Scientist: A loop histidine, ringed by the antibody's aromatic side chains, marks this site on a YbhB/YbcL family Raf kinase inhibitor-like protein from the Parcubacteria group.

The target sequence is: MPSQYTCDGENISPPLEISGAPEETESFALIVDDPDAPGGVWDHWLAWNIPEDTAVIEEGVAPPGKAGTNSFGKTSYGGPCPPSGTHRYFFKLYALDSKLDIHSESPKNVLEGAMKGHILEQAKLVGLYRRSN

The starting antibody Fv is: VH: DVQLQESGPSLVKPSQTLSLTCSVTGDSISNDQKSWIRKFPGNRLEYMGYVINGDYTYYNPSLKSRISITRDTSKNQYYLDLNSVTTEDTATYYCANMQRGYWGQGTLVTVSA VL: DIVLTQSPATLSVTPGNSVSLSCRASQSISDDLHWYQQKSHESPRLLIKYASKRVSGIPSRFRGRGRGTRFRLSINSVETEDFGMYFCQQSDRFPLTFGGGTKLEIK

Structure prediction before any mutation:
């Protein structure tokens, strides 16, 4: 991943393009996490109720819809900042057959619980990052 | 397909704890959001809260520390506890899956000395 | 909290006539407004999701419209089975809130 999307740069969200969603899609959900973190999976970005007609989430722009609380205690994107080694950052996008009725700022387990039984399709991108020092 | 059924006492004395059970059939509650709603005399509805995956909860601030919603996935049941009840808590109580629009038949609970 | 105001409180109608029920939100809730019917001694029945999307099995005489703060439920050619309470519910913000209801009664 370019450093501008990490703690070593501007720490802004990367651009994302959405295509190929099923016709039944009513919303999207986005989960960005790092399974390689020392204490377990670290959540970087959580969003849901992204409108079904969304084609692009612009660089540095919050997704339309609702935001969840990541492992930094924030609802905004938190960029890669691995303490050591190269970590994998999974960008997981879900096409859902409904909007989700959960409270704003919910953590990942609440979001994942609400998605059960509503997932039409999912896609995954993996970013790699290692700090130079 | 999915059925929700409330059960519990129909009469509770003031200052006691109101405890209700929702039994779910035709669906698993292990990773699904389950809500409690009540309808007061005069048809006013109030959303009480939910429980979901990892036993994470949301409670209506109007109920503050009086409410507890829990679940037992092995029995496919979830529960409402409402502490320190008064006559103003007299209502018909529903369990529901708000996301899918499934409601139980409701159970009337009267709070009376 | 989002306050939903329903009007009228009571509608008297002869079967065969059409009616329109109002729900106004205290703030914009986009299309996150749902309509329920509740008959005496029954659980609420979801009719319309997201302002205008009829739930499977709901007769086409029920139609919802609106967005933002103003919403309507229309019932064309009311049938005797349609009498009862109707309420709106919003899902834009927690706590979820309900309107005070409109009673649809004969005559």
């Amino acid at each position: 991943m370019p450093s501008q999307y990490t703690c070593d740069g501007e720490n802004i969200s990367p651009p994302l393009e959405i295509s190929g969603a099923p016709e039944e899609t009513e919303s999207f959900a986005l989960i960005v996490d790092d399974p390689d973190a020392p204490g377990g999976v670290w959540d970087h970005w959580l969003a849901w109720n992204i409108p079904e007609d969304t084609a692009v989430i612009e660089e540095g722009v919050a997704p339309p819809g609702k935001a969840g609380t990541n492992s930094f205690g924030k609802t905004s994107y938190g960029g890669p900042c691995p303490p050591s080694g190269t970590h994998r950052y999974f960008f997981k996008l879900y096409a859902l057959d409904s909007k989700l009725d959960i409270h704003s700022e919910s953590p990942k387990n609440v979001l994942e619980g609400a998605m059960k039984g509503h997932i039409l399709e999912q896609a995954k991108l993996v970013g790699l990052y290692r700090r130079s020092n | 397909d999915v059925q929700l059924q409330e059960s519990g006492p129909s009469l509770v004395k003031p200052s006691q704890t109101l405890s209700l059970t929702c039994s779910v059939t035709g669906d698993s509650i292990s990773n699904d959001q389950k809500s409690w709603i009540r309808k007061f005399p005069g048809n006013r509805l109030e959303y009480m809260g939910y429980v979901i995956n990892g036993d994470y909860t949301y409670y209506n601030p109007s109920l503050k520390s009086r409410i507890s919603i829990t679940r037992d996935t092995s029995k496919n049941q979830y529960y409402l506890d409402l502490n320190s009840v008064t006559t103003e808590d007299t209502a018909t109580y529903y369990c529901a899956n708000m996301q899918r629009g499934y409601w139980g038949q409701g159970t009337l609970v009267t709070v009376s000395a | 909290d989002i306050v939903l105001t329903q009007s009228p409180a009571t509608l008297s109608v002869t079967p065969g006539n059409s009616v329109s029920l109002s729900c106004r939100a205290s703030q914009s809730i986009s299309d996150d407004l749902h309509w329920y019917q509740q008959k005496s001694h029954e659980s609420p029945r979801l009719l319309i999701k997201y302002a205008s999307k009829r739930v499977s099995g709901i007769p086409s005489r029920f139609r919802g419209r609106g967005r933002g703060t103003r919403f309507r439920l229309s019932i064309n050619s009311v049938e005797t089975e349609d009498f009862g309470m109707y309420f709106c519910q919003q899902s834009d913000r927690f706590p979820l809130t309900f309107g005070g209801g409109t009673k649809l009664e004969i005559k």

How should I read the comparisons?

Colleague: Structures and changes in binding alike are predicted here, not measured. Each variant is compared with the parent sequence, the best design so far. HC and LC mark the antibody's heavy and light chains, and unmarked residues belong to the target, like that histidine, His103. Numbering is sequential along each chain.

Scientist: HC Gly54 in CDR-H2 only grazes Asn109. What does HC G54E do?

Colleague: Predicted affinity falls sharply, and the variant has no reliable bound arrangement. The glycine's faint contact doesn't explain why.

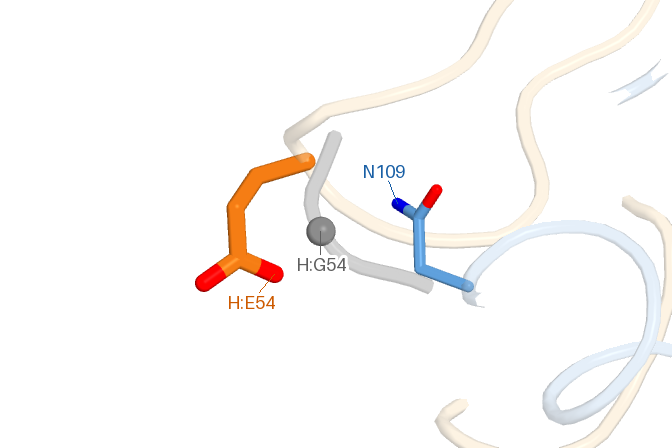
HC G54E near target Asn109, overlaid on the parent's pose, with the old residue gray, the new one orange and the target blue. Each close-up shows one of several predicted models, with close polar atoms joined by dashes; the text follows the consensus of the predictions, so the two can differ.

Scientist: And HC D32Y, where the CDR-H1 aspartate just brushes Gly113?

Colleague: That is expected to hurt. The antibody can't be placed with confidence, so it is only a guess that a bulky ring fits poorly beside the target's helix.

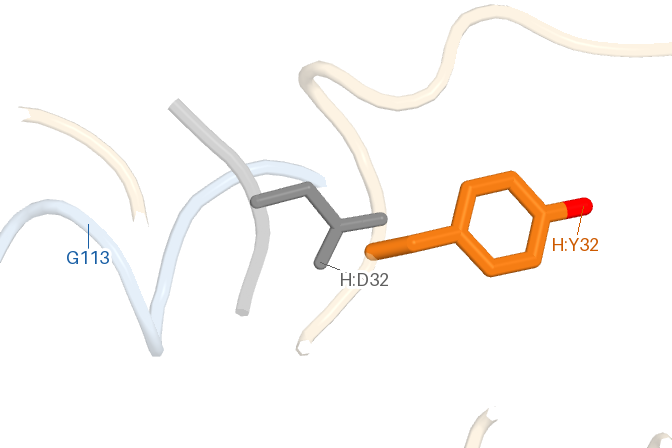
HC D32Y beside target Gly113.

Scientist: Take HC G54S, Y56N and R100H with LC F94S. HC Gly54 skims Asn109, and HC Arg100 skims Lys116, Gly117 and His118. HC Tyr56 hydrogen-bonds to His103 and lies against it, Pro107 and Val110, while LC Phe94 covers Asp101, Ile102 and His103.

Colleague: The result is a large predicted loss, with no dependable pose. Removing aromatic rings around His103 is a plausible cause, but the mutations' effects can't be separated.

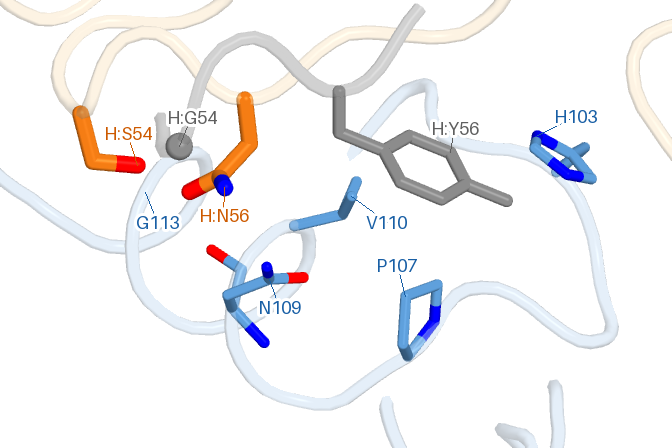
HC Y56N and G54S with target His103, Pro107, Asn109, Val110 and Gly113.

Scientist: HC Ile52 in CDR-H2 rests on the helix at Val110, Gly113 and Ala114. How does HC I52M fare?

Colleague: It outperforms in silico and becomes the parent sequence. Methionine keeps Val110 and Ala114, and LC Lys49 gains a salt bridge to Asp101, though some CDR-H2 contacts with His103 and Gly113 go. A flexible, unbranched side chain may settle more easily against the helix.

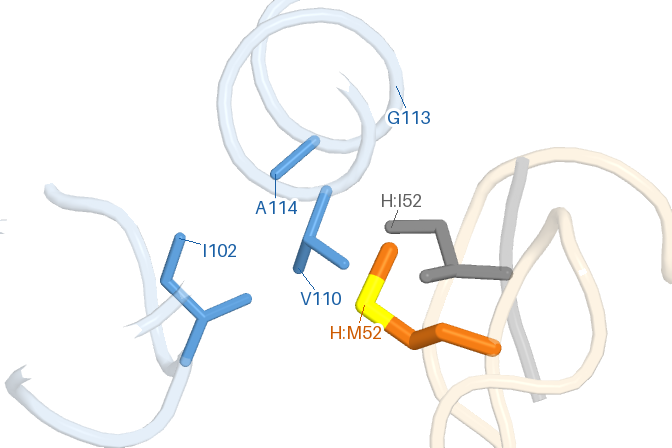
HC I52M with target Ile102, Val110, Gly113 and Ala114.

Scientist: In this parent, HC Gly54 has no lasting target contact. What does HC G54E do here?

Colleague: Predicted affinity is about unchanged, so the parent stays. Glutamate lies against Asn109 and hydrogen-bonds to it, while the LC Lys49 bridge disappears, perhaps an even trade. Its earlier penalty apparently depends on context, since HC position 52 now holds methionine.

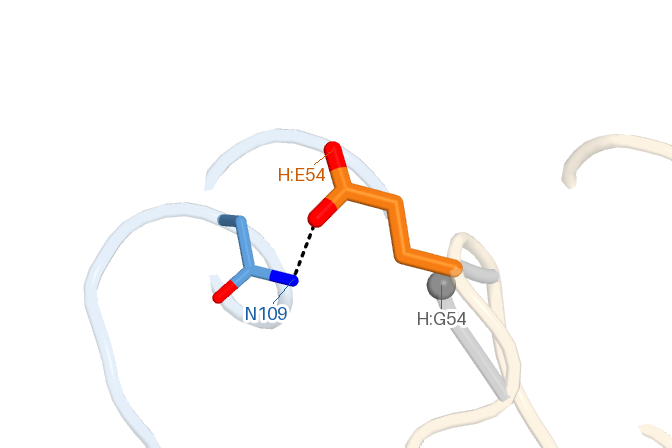
HC G54E beside target Asn109.

Scientist: What about HC Y56Q? That CDR-H2 ring currently sits on Pro107 and Val110.

Colleague: The variant underperforms badly in silico, and its placement is uncertain. Glutamine can hydrogen-bond, but probably can't replace a broad ring on those nonpolar side chains.

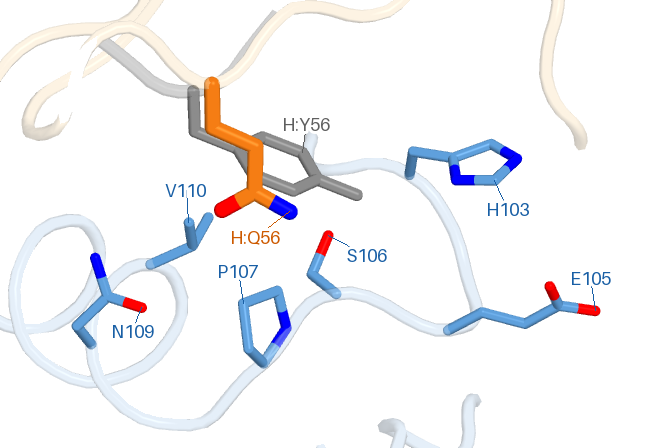
HC Y56Q overlaid on the parent's pose, near target His103, Pro107 and Val110.

Scientist: Suppose HC D32K comes with R93D and L96K in LC CDR-L3. Neither HC Asp32 nor LC Leu96 steadily touches the target, and LC Arg93 grazes Lys66.

Colleague: Predicted affinity rises, and all three carry forward. LC Lys96 forms a salt bridge with Asp101, which LC Lys49 releases. LC Asp93 only brushes Lys66, LC Asp92 loses its bridge to that lysine, and HC Lys32 finds no steady partner. HC Asn31 now meets Gly113, and HC Tyr56 meets Ser106. The new charge pair may contribute, though this variant doesn't isolate it.

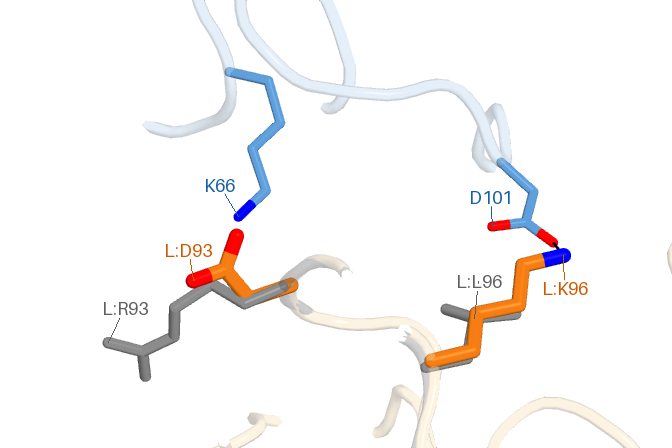
LC L96K and R93D with target Lys66 and Asp101.

Scientist: HC Gln99 in CDR-H3 leans on Asp101. What happens with HC Q99N?

Colleague: It is a tie in silico, and glutamine stays. The shorter amide hardly reaches Asp101, which suggests that this packing contributes little.

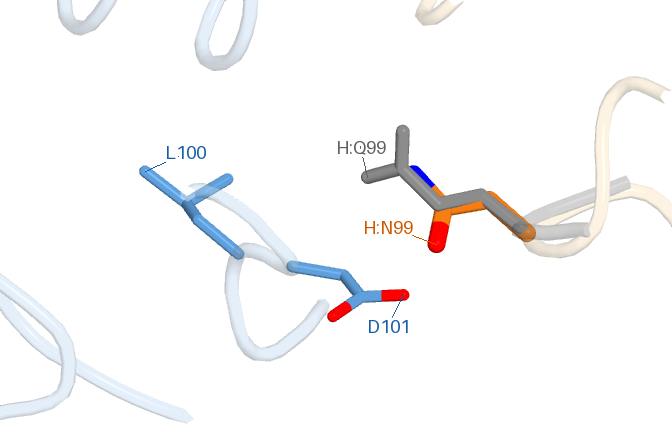
HC Q99N with target Leu100 and Asp101.

Scientist: Consider HC K34Y, N53V and G54E with LC D92N. HC Lys34 has no stable contact, HC Asn53 makes backbone hydrogen bonds with Asn109, and HC Gly54 skims that residue. The backbone of LC Asp92 hydrogen-bonds to Lys66.

Colleague: Together they give a predicted gain and form the new parent sequence. HC Glu54 packs against Asn109 and hydrogen-bonds to it, while HC Val53 lightly touches the helix. HC Tyr34 makes no steady contact, and LC Asn92 keeps the backbone bond. HC Tyr50 and HC Tyr56 regain hydrogen bonds to His103, and HC Met52 reaches Ile102, although HC Asn31 loses its packing and HC Tyr56 leaves Ser106. CDR-H2 may sit better overall, but no single mutation can take the credit.

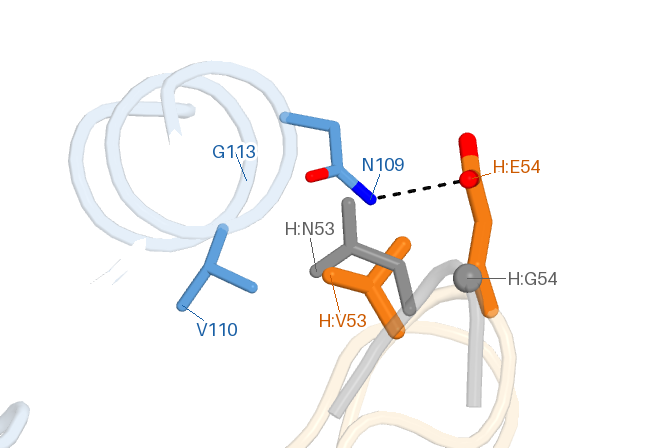
HC N53V and G54E with target Asn109, Val110 and Gly113.

Scientist: How about HC M52I and E54S with LC K96R? HC Met52 contacts Ile102, Val110 and Ala114, HC Glu54 holds Asn109, and LC Lys96 pairs with Asp101.

Colleague: Predicted affinity decreases steeply. Arginine preserves the salt bridge, and serine bonds to Asn109 without packing there. Isoleucine scarcely touches Ile102 and Val110, and HC Tyr50 and HC Tyr56 lose hydrogen bonds to His103. A looser CDR-H2 seems the likeliest reason, though the arginine could share the blame.

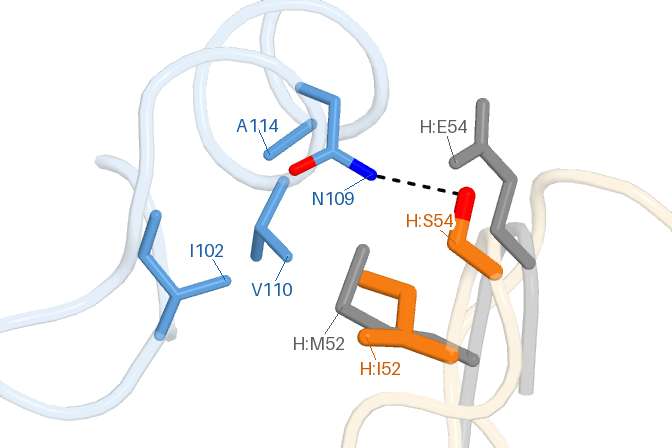
HC M52I and E54S with target Ile102, Asn109, Val110 and Ala114.

Scientist: From those same contacts, plus the backbone bond of LC Asn92 to Lys66, what follows from HC M52I and E54D with LC N92D and K96L?

Colleague: The combination is expected to hurt. Leucine can't pair with Asp101, isoleucine keeps Val110 and Ala114 but misses Ile102, and HC Asp54 retains only the hydrogen bond to Asn109. LC Asp92 keeps its backbone bond, while LC Asp93 loses a bridge it has to Lys66 in the parent. These losses presumably outweigh new contacts from HC Asn31 to Lys116 and HC Gln99 to Lys99.

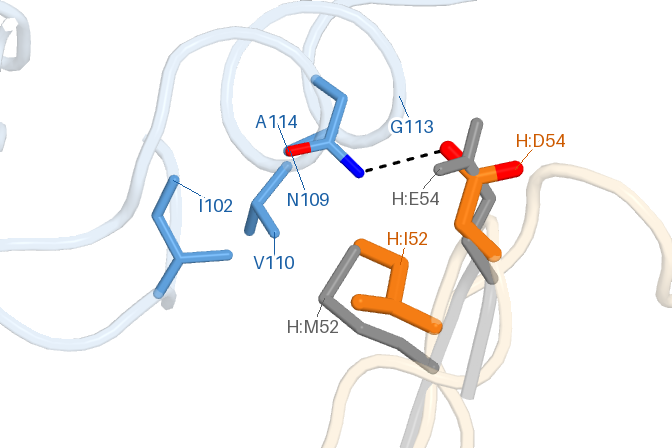
HC M52I and E54D with target Ile102, Asn109, Val110, Gly113 and Ala114.

Scientist: HC Tyr58 in CDR-H2 lies against His103. What is predicted for HC Y58G?

Colleague: A large predicted loss, with no trustworthy model of the complex. Glycine removes the ring and frees the backbone, and either could unsettle the surface that meets the histidine.

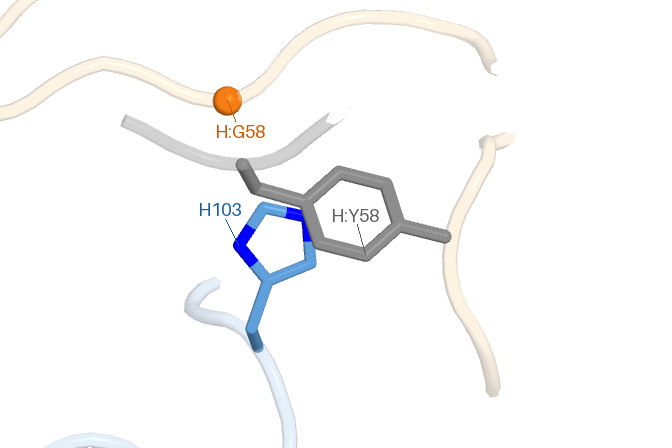
HC Y58G beside target His103.

Scientist: HC Gln33 in CDR-H1 hydrogen-bonds to the backbone of Asp101. How does HC Q33P compare?

Colleague: Predicted affinity increases, and proline joins the parent sequence. It gives up that bond and only brushes Asp101 and Ile102. However, HC Lys32 now hydrogen-bonds to the backbone of Gly113 and Ala114, and HC Asn31 rests on Gly113. Proline restricts the backbone, so it may hold its neighbours toward the end of the helix.

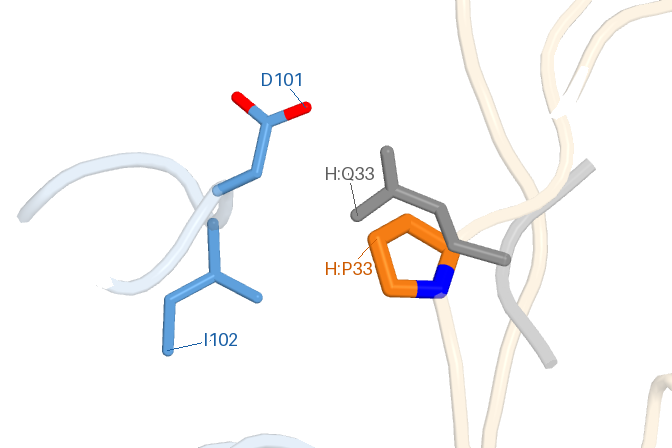
HC Q33P with target Asp101 and Ile102.

Scientist: And HC Y56S? The tyrosine now bonds to His103 and packs against it, Pro107 and Val110.

Colleague: This underperforms in silico by a wide margin. Serine merely grazes Asn109 and Val110, and HC Lys32 loses its bonds to the backbone of Gly113, Ala114 and Lys116. The ring probably helps seat the neighbouring loop as well as its own.

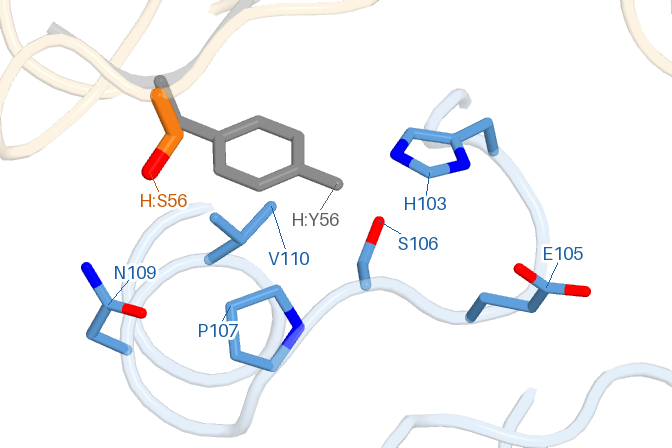
HC Y56S with target His103, Pro107, Asn109 and Val110.

Scientist: Which design comes out best overall?

Colleague: The one carrying HC D32K, Q33P, K34Y, I52M, N53V and G54E with LC D92N, R93D and L96K. It far outperforms the start in silico, and its interface is confidently predicted.

Its sequence is: VH: DVQLQESGPSLVKPSQTLSLTCSVTGDSISNKPYSWIRKFPGNRLEYMGYVMVEDYTYYNPSLKSRISITRDTSKNQYYLDLNSVTTEDTATYYCANMQRGYWGQGTLVTVSA VL: DIVLTQSPATLSVTPGNSVSLSCRASQSISDDLHWYQQKSHESPRLLIKYASKRVSGIPSRFRGRGRGTRFRLSINSVETEDFGMYFCQQSNDFPKTFGGGTKLEIK

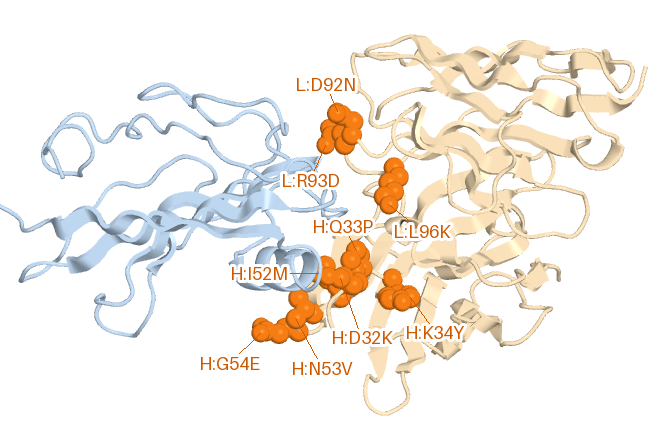
The whole final complex, with the target pale blue, the antibody pale orange and side chains that differ from the start as orange spheres.

Scientist: So what does this target want from a binder?

Colleague: The predictions favor aromatic rings around His103, most clearly HC Tyr56 and HC Tyr58, accompanied by HC Tyr50 and LC Phe94. They prefer flexible, nonpolar HC Met52 against Ile102 and Val110, and HC Pro33 beside an HC Lys32 that reaches the target's backbone. HC Glu54 fits against Asn109, though only in a suitable context.

The light chain supplies complementary charges: LC Lys96 for Asp101, LC Asp93 for Lys66, LC Asp31 and LC Asp32 for Lys99, and LC Lys53 for Glu26, although none is tested alone. The predictions argue against small or polar replacements for the tyrosines at HC 56 and 58, a return to isoleucine at HC 52 and, at least in the starting design, tyrosine at HC 32.